The target is an acyl carrier protein from Bacteroidota, a member of the family of small proteins that carry growing fatty acid chains between enzymes. No binding was measured for anything described here: the structures and every effect are computed predictions.

Target sequence: MDKSQKLDEVMALALSVPLEEINDDLAYQSIPEWDSMSHMVLMTELETAFGISIETDDMLEMNTMPKVREILQKYGVMQTN

Starting binder sequence: SKYKALLKGMKIFLKVLDEKDGDEDEILDAFEDAVDELEEDEDIKDFGKKYVRVFLAMVFPSPDKKAQKKKAKRDAKKYIAYLEAKVAAEDANN

Structure prediction before any mutation:
Amino acid sequence: MDKSQKLDEVMALALSVPLEEINDDLAYQSIPEWDSMSHMVLMTELETAFGISIETDDMLEMNTMPKVREILQKYGVMQTN
Amino acid sequence: SKYKALLKGMKIFLKVLDEKDGDEDEILDAFEDAVDELEEDEDIKDFGKKYVRVFLAMVFPSPDKKAQKKKAKRDAKKYIAYLEAKVAAEDANN
């Protein structure tokens, strides 16, 4: 499983939505399922799944799918385009 | 385990929310003081503080301080329930 597919699966699990809901338009509070509580779950699941420790400011910046990918790239766990 | 560390930190945070009347900074200071008194590794303490700082930044910027605190408690309890389920799953696999 490539890293992009792994990310999509983590997003769907953490937000409790079907995988089809994971797209580039998905953002914090763009759907009711992505709120403050599920964001905390998402951070927990990302750190577990990718084996990384994400800094506070980065966790707050991870509020859209492109930003999530960009920051995971910063941590060396996402493919560069 | 990271779930157990986060659960401990979030339970302390919920207790501080129940006992402390104050703004976000006062609640954070009380929480971090309580964590600093724990007999835990510094890495575990820092890990718990990181997550509570993120949580506060997401829930506390609100114009209504009373509704803000009520929402923070409600959301903290939901996250604690998630963490408790993760801990229970870990314990069942041991």

The binder is a 94-residue helical miniprotein, and its helices 1, 3 and 4 face the target. In the starting model, the middle of the interface is greasy. Binder residues Tyr51, Val54 and Phe55 on helix 3 and Tyr79 on helix 4 all lie against the target's Met40, and Tyr51 and Val54 also reach its Met59. Charge works at the edges, where binder Lys50 forms a salt bridge with target Glu47 and binder Lys86 forms one with target Glu45. Binder Met58 covers target Tyr28, Ser36 and His39, while binder Asp75 hydrogen-bonds to Ser36. This design is the first incumbent, and each variant below is compared with whichever design holds that place at the time.

True or false: relative to the incumbent, lysine 2 to leucine on helix 1 together with phenylalanine 47 to leucine on helix 3 is predicted to favor binding to the target? True; the variant is predicted to bind better, and both mutations are carried forward. Neither residue does much directly: position 2 grazes target Glu47 and Thr48 before and after, adding a light touch on Thr44, and position 47 stays at the fringe of Glu47. Elsewhere, binder Tyr3 gains a hydrogen bond to target Glu45 and Lys71 gains one to Ser36. These contacts are too slight to explain the gain or divide it between the two mutations.

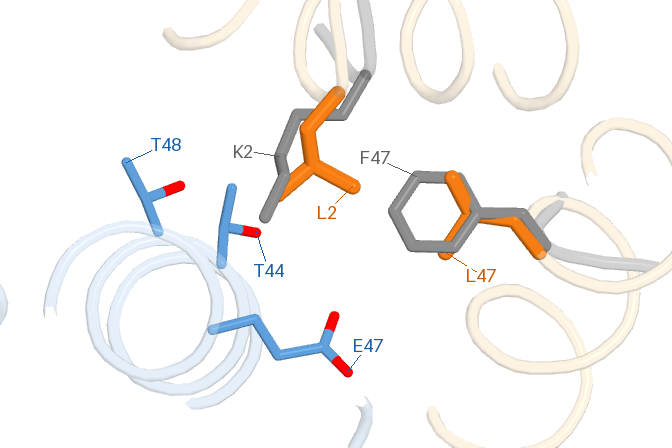
Lysine 2 to leucine and phenylalanine 47 to leucine, with the old side chains in gray, the new ones in orange and target residues Thr44, Glu47 and Thr48 in blue. Each close-up shows one of several predicted models, with close polar atoms joined by dashes; the discussion ignores those that don't recur across predictions.

If leucine 6 to tyrosine on helix 1 and leucine 47 back to phenylalanine went into the binder, would the modelled complex be more or less stable? Far less stable, so the incumbent stays. Yet Tyr6 looks busier than Leu6, which only brushed target Thr44: it now rests on Thr44 and hydrogen-bonds to Glu47. Phe47 merely skims Ser53, and Tyr3 loses its hydrogen bond to Glu45. Perhaps the bulkier Tyr6 disturbs its surroundings, but the contacts do not settle the matter.

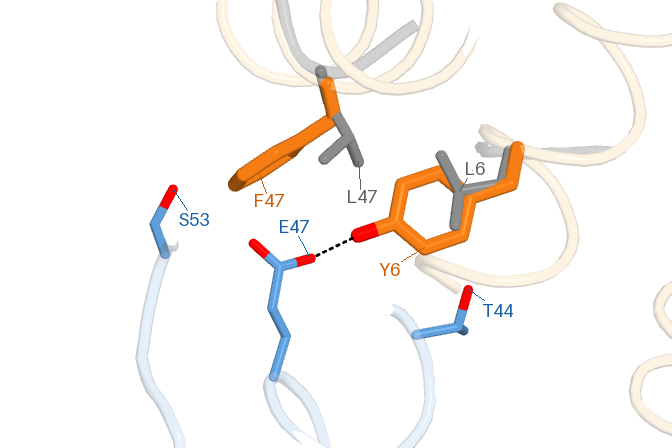
Leucine 6 to tyrosine and leucine 47 to phenylalanine, near target residues Thr44, Glu47 and Ser53.

Does arginine 53 to leucine on helix 3, paired with tyrosine 79 to tryptophan on helix 4, impair the predicted binding? Yes, it is predicted to be worse, and neither mutation is kept. Leu53 settles more firmly on target Thr56 than arginine did. Trp79 keeps Met40 but gives up Val41 and the hydrogen bond to Thr44. The larger ring system may fit this spot less well than tyrosine, though the pairing leaves the blame unassigned.

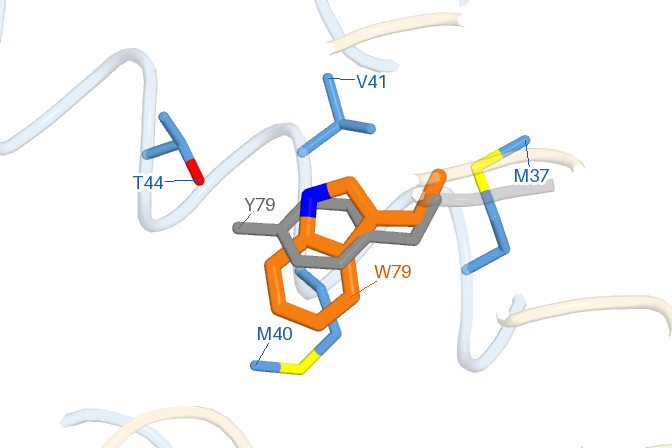
Tyrosine 79 to tryptophan, beside target residues Met37, Met40, Val41 and Thr44.

Compare the incumbent with a variant carrying leucine 2 back to lysine and tyrosine 82 to alanine on helix 4: which is predicted to bind the target more tightly? The incumbent, by a wide margin. Lys2 does gain a salt bridge with target Glu47 and a firmer hold on Thr44. Tyr82, however, had covered Val41, Thr44 and Glu45 and hydrogen-bonded to Glu45, while Ala82 touches only Met37. Losing a large aromatic side chain is a plausible cause, but the two mutations were not separated.

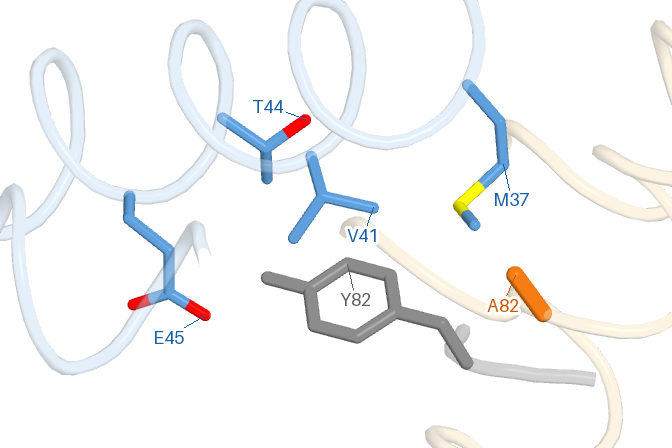
Tyrosine 82 to alanine, with target residues Met37, Val41, Thr44 and Glu45.

Where does the variant with lysine 78 to tyrosine and tyrosine 79 to histidine, neighbors on helix 4, stand relative to the incumbent in predicted binding? Far behind it, so both mutations are dropped. In the incumbent, Lys78 lies along target Met37, while Tyr79 covers Met40 and Val41 and hydrogen-bonds to Thr44. The variant's placement on the target is too uncertain for its new contacts to be read. Histidine is smaller and more polar than tyrosine, which may suit this greasy patch poorly, but Tyr78 could be at fault as well.

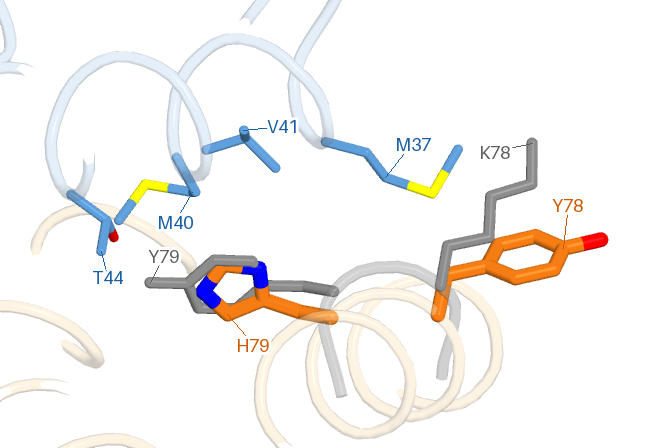
Lysine 78 to tyrosine and tyrosine 79 to histidine, near target residues Met37, Met40, Val41 and Thr44.

Is predicted binding lost with glutamate 42 to lysine on helix 3 and tyrosine 79 to phenylalanine? No, it is preserved: the variant is about level with the incumbent, which stays in place. Position 42 has no lasting contact with the target in either form. Phe79 still covers Met40 and Val41 and lacks only the hydrogen bond to Thr44. This suggests that the ring at position 79 matters more than its hydroxyl.

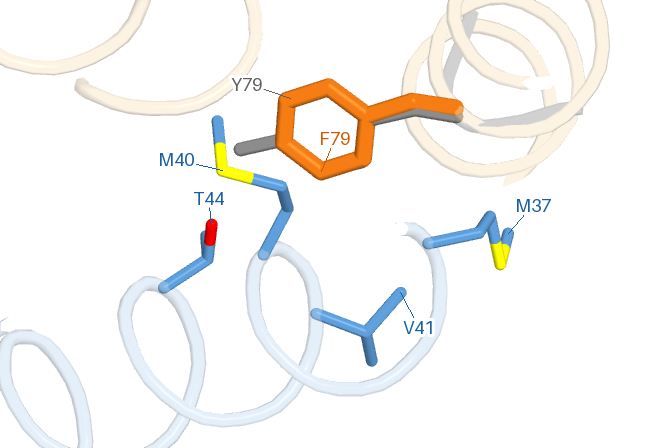
Tyrosine 79 to phenylalanine, with target residues Met37, Met40, Val41 and Thr44.

True or false: relative to the incumbent, tyrosine 51 to histidine with valine 54 to leucine, both on helix 3, is predicted to favor binding? False; predicted binding is much worse. Tyr51 had spanned target Met40, Met43, Thr44, Glu47 and Met59, with hydrogen bonds to Glu47 and to the backbone of Met43 and Thr44. His51 keeps only Met40 and the bond to Glu47. Leu54 meanwhile reaches more residues than valine did, adding His39, Met43 and Leu60 while leaving Thr56. The smaller ring at 51 is the likelier weakness, though this pairing cannot prove it.

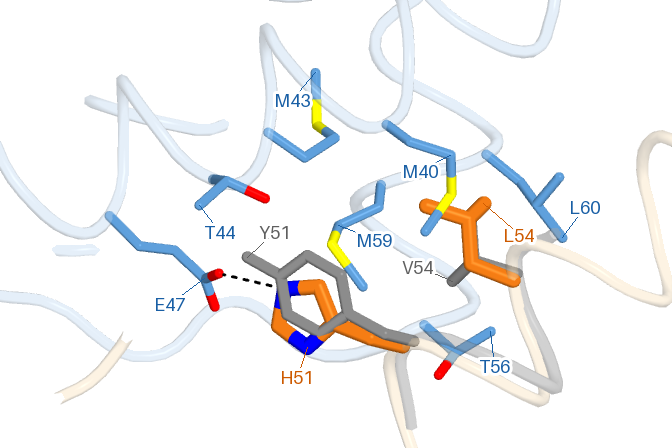
Tyrosine 51 to histidine and valine 54 to leucine, among target residues Met40, Met43, Thr44, Glu47, Thr56, Met59 and Leu60.

If valine 54 to isoleucine and methionine 58 to proline went into helix 3, would the modelled complex be more or less stable? Less stable, and the incumbent remains. Ile54 still sits on target Met40 and Met59, exchanging Thr56 for Leu60. Pro58 loses methionine's contacts with Tyr28, Ser36 and His39, although binder Phe60 moves onto Tyr28 and Ser36. Proline tends to disrupt helices, so it is the natural suspect, but isoleucine is not cleared.

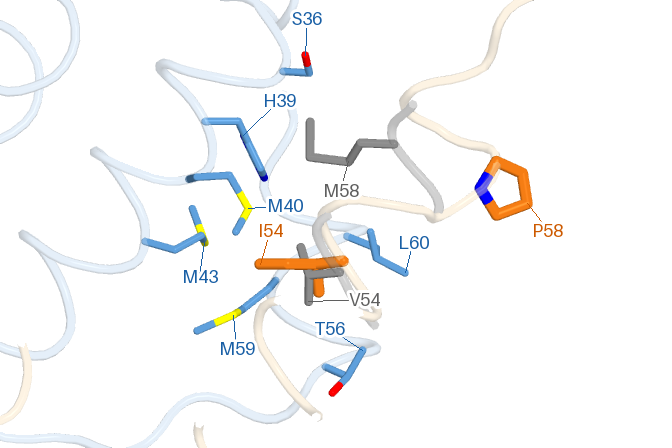
Valine 54 to isoleucine and methionine 58 to proline, near target residues Ser36, His39, Met40, Met43, Thr56, Met59 and Leu60.

Does leucine 2 to tyrosine, joined by aspartate 75 to threonine on helix 4, impair the predicted binding? No; it is left intact, about equal to the incumbent, which is retained. Tyr2 hydrogen-bonds to target Glu47 and rests on Thr48. Thr75 gives up aspartate's hydrogen bond to Ser36 but lies against both Ser36 and Met37. Tyr3 and Lys71 lose their hydrogen bonds to Glu45 and Ser36, so gains and losses may roughly cancel.

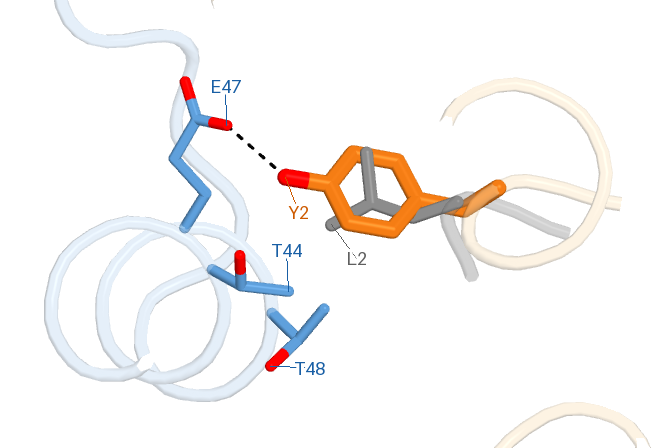
Leucine 2 to tyrosine, with target residues Thr44, Glu47 and Thr48.

Compare the incumbent with a variant carrying valine 54 to glutamate and lysine 86 to leucine on helix 4: which is predicted to bind more tightly? The incumbent, by far. Val54 had nestled among target Met40, Thr56 and Met59, and Lys86 had paired with Glu45. No trustworthy placement emerges for the variant, so its contacts cannot be described. A negative charge among methionines and a lost salt bridge are both reasonable suspects.

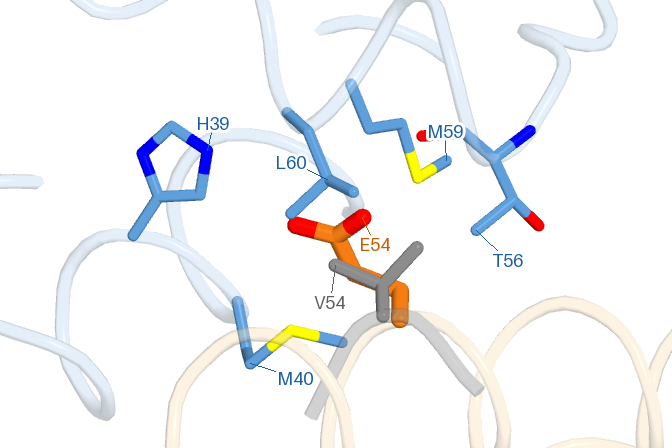
Valine 54 to glutamate, near target residues His39, Met40, Thr56, Met59 and Leu60.

Where does valine 59 to isoleucine on helix 3, combined with tyrosine 79 to phenylalanine, stand relative to the incumbent in predicted binding? Level with it, so nothing changes hands. Ile59 presses on target Ser36, which valine only skimmed. Phe79 again covers Met40 and Val41 without the hydrogen bond to Thr44, while Val54 loses its contact with Met40. As before, the aromatic ring appears to be enough at position 79.

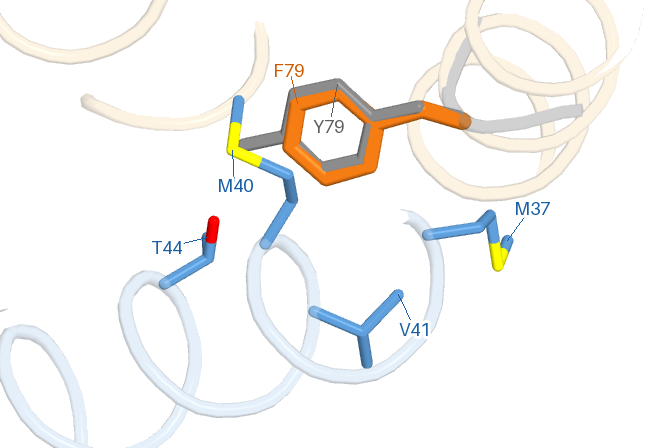
Tyrosine 79 to phenylalanine, beside target residues Met37, Met40, Val41 and Thr44.

Is predicted binding lost with lysine 50 to histidine on helix 3 and lysine 71 to tyrosine on helix 4? Yes, it declines, and both lysines stay. His50 still hydrogen-bonds to the backbone of target Ile54 and adds contacts with Glu55 and Thr56, but the salt bridge with Glu47 and the hydrogen bond to Ser53 are gone. Tyr71 no longer reaches Ser36. Losing lysine's positive charge opposite Glu47 may be part of the cost; the share due to position 71 is unknown.

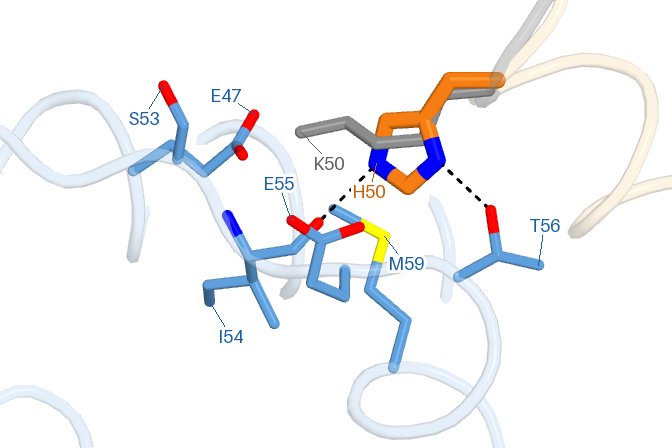
Lysine 50 to histidine, with target residues Glu47, Ser53, Ile54, Glu55, Thr56 and Met59.

True or false: relative to the incumbent, tyrosine 51 to lysine with valine 54 to asparagine is predicted to favor binding? False; it is predicted to bind far worse. Lys51 forms a salt bridge with target Glu47 but abandons Met40, Met43, Thr44 and Met59, and neighboring Lys50 loses its own salt bridge with Glu47. Asn54 keeps valine's contacts and adds a hydrogen bond to Thr56. One charge probably cannot replace the broad cover of an aromatic ring, though asparagine's polarity may also hurt.

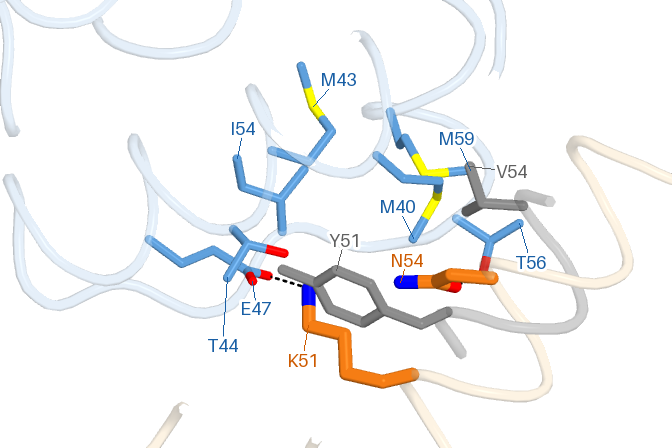
Tyrosine 51 to lysine and valine 54 to asparagine, among target residues Met40, Met43, Thr44, Glu47, Ile54, Thr56 and Met59.

If phenylalanine 55 to leucine on helix 3 and lysine 78 to methionine on helix 4 went into the binder, would the modelled complex be more or less stable? More stable, and both mutations join the incumbent. Leu55 holds the same place against target Met40, and Met78 the same place against Met37, while binder Met58 newly reaches Met40. An uncharged, greasy side chain plausibly suits Met37 better than lysine, but the gain belongs to the pair.

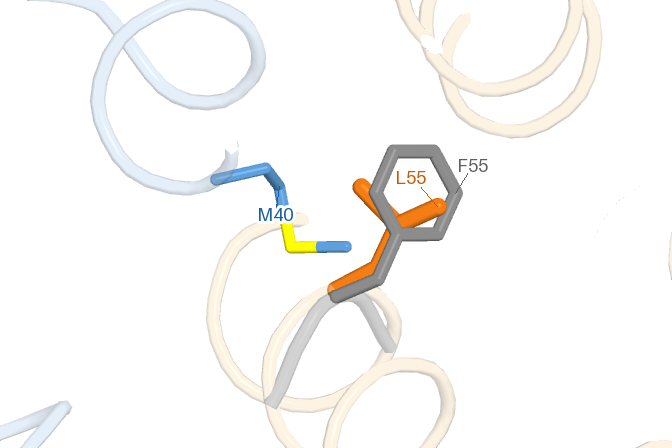
Phenylalanine 55 to leucine, with target residue Met40.

Does arginine 53 to lysine on helix 3, along with serine 62 to glycine in a loop, impair the predicted binding? No, it improves it, and this variant becomes the incumbent. Lys53 skims target Thr56 just as arginine did, and position 62 has no steady contact in either form. The interface therefore offers no explanation for the gain.

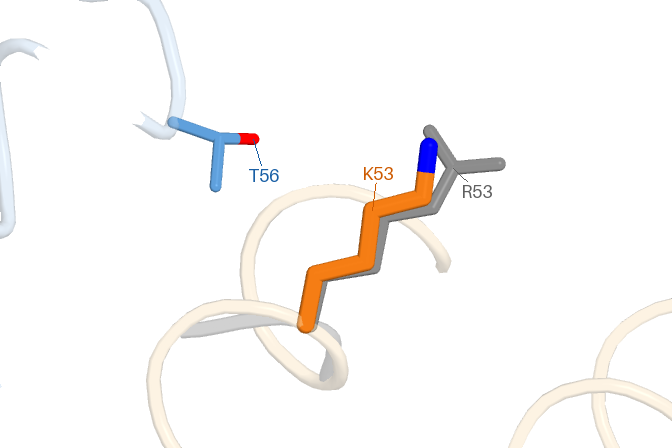
Arginine 53 to lysine, near target residue Thr56.

Compare the incumbent with a variant in which tyrosine 79 and tyrosine 82 on helix 4 both mutate to methionine: which is predicted to bind the target more tightly? The incumbent, by a large margin. Its two tyrosines cover target Met40, Val41, Thr44 and Glu45 and hydrogen-bond to Thr44 and Glu45. The variant has no reliable placement, so its contacts stay unknown. Methionine is greasy but not aromatic, which hints that grease alone is not enough here, at least when both rings go together.

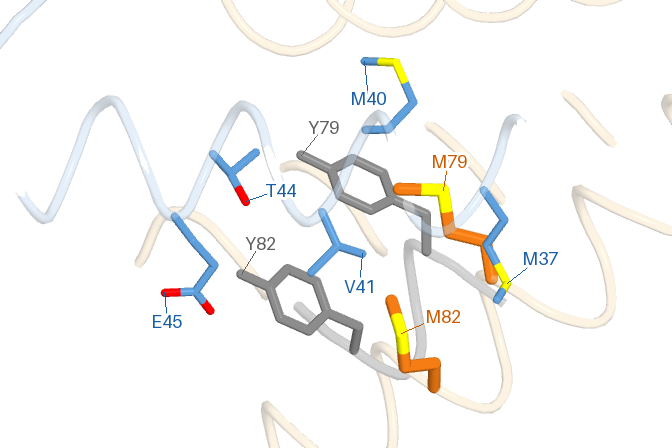
Tyrosine 79 to methionine and tyrosine 82 to methionine, with target residues Met37, Met40, Val41, Thr44 and Glu45.

The best design overall is the incumbent carrying leucine at positions 2, 47 and 55, lysine at 53, glycine at 62 and methionine at 78. It is predicted to bind far better than the starting design, with a confidently modelled interface.

Final binder sequence: SLYKALLKGMKIFLKVLDEKDGDEDEILDAFEDAVDELEEDEDIKDLGKKYVKVLLAMVFPGPDKKAQKKKAKRDAKMYIAYLEAKVAAEDANN

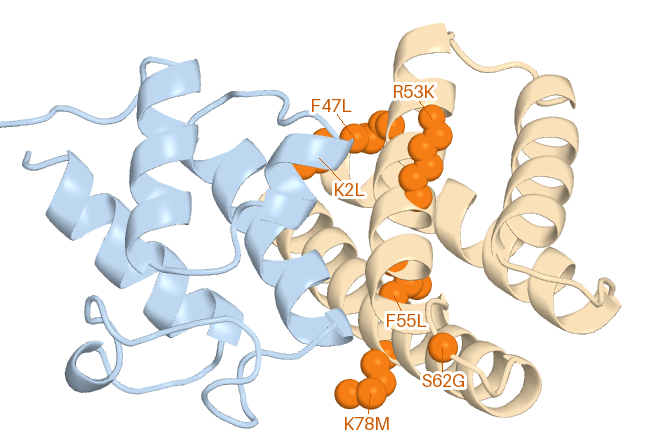
The whole final complex, with the target in pale blue, the binder in pale orange and the side chains that differ from the start as orange spheres.

What does this target want from a binder? The predictions favor an aromatic, greasy center with charge at its rim. At binder position 51, tyrosine spans target Met40, Met43, Thr44 and Met59, and both variants that replace it, with histidine or lysine, fare far worse, although position 54 changed each time. Position 79 favors a single aromatic ring: phenylalanine matches tyrosine, while tryptophan, histidine and methionine all appear in weaker variants. Position 82 also seems to want its tyrosine, against Val41, Thr44 and Glu45.

Valine remains the safest choice at position 54, facing Met40, Thr56 and Met59, since no variant that changes it does better; each also carries a second mutation. Methionine at 58 and at 78 suits the neighborhood of Met40 and Met37, and proline at 58 is best avoided. Lysines at 50 and 86 complement the target's Glu47 and Glu45, and the variants that remove them are predicted to be weaker.

Extra contacts alone are a poor guide. Tyrosine at position 6 and lysine at position 2 both add bonds to the target, yet they appear in variants predicted to be far worse. The edge position 2 is better served by leucine, with tyrosine a possible alternative. The gains that came with leucine at 47, lysine at 53 and glycine at 62 remain unexplained by contacts, so they are better treated as leads than as rules.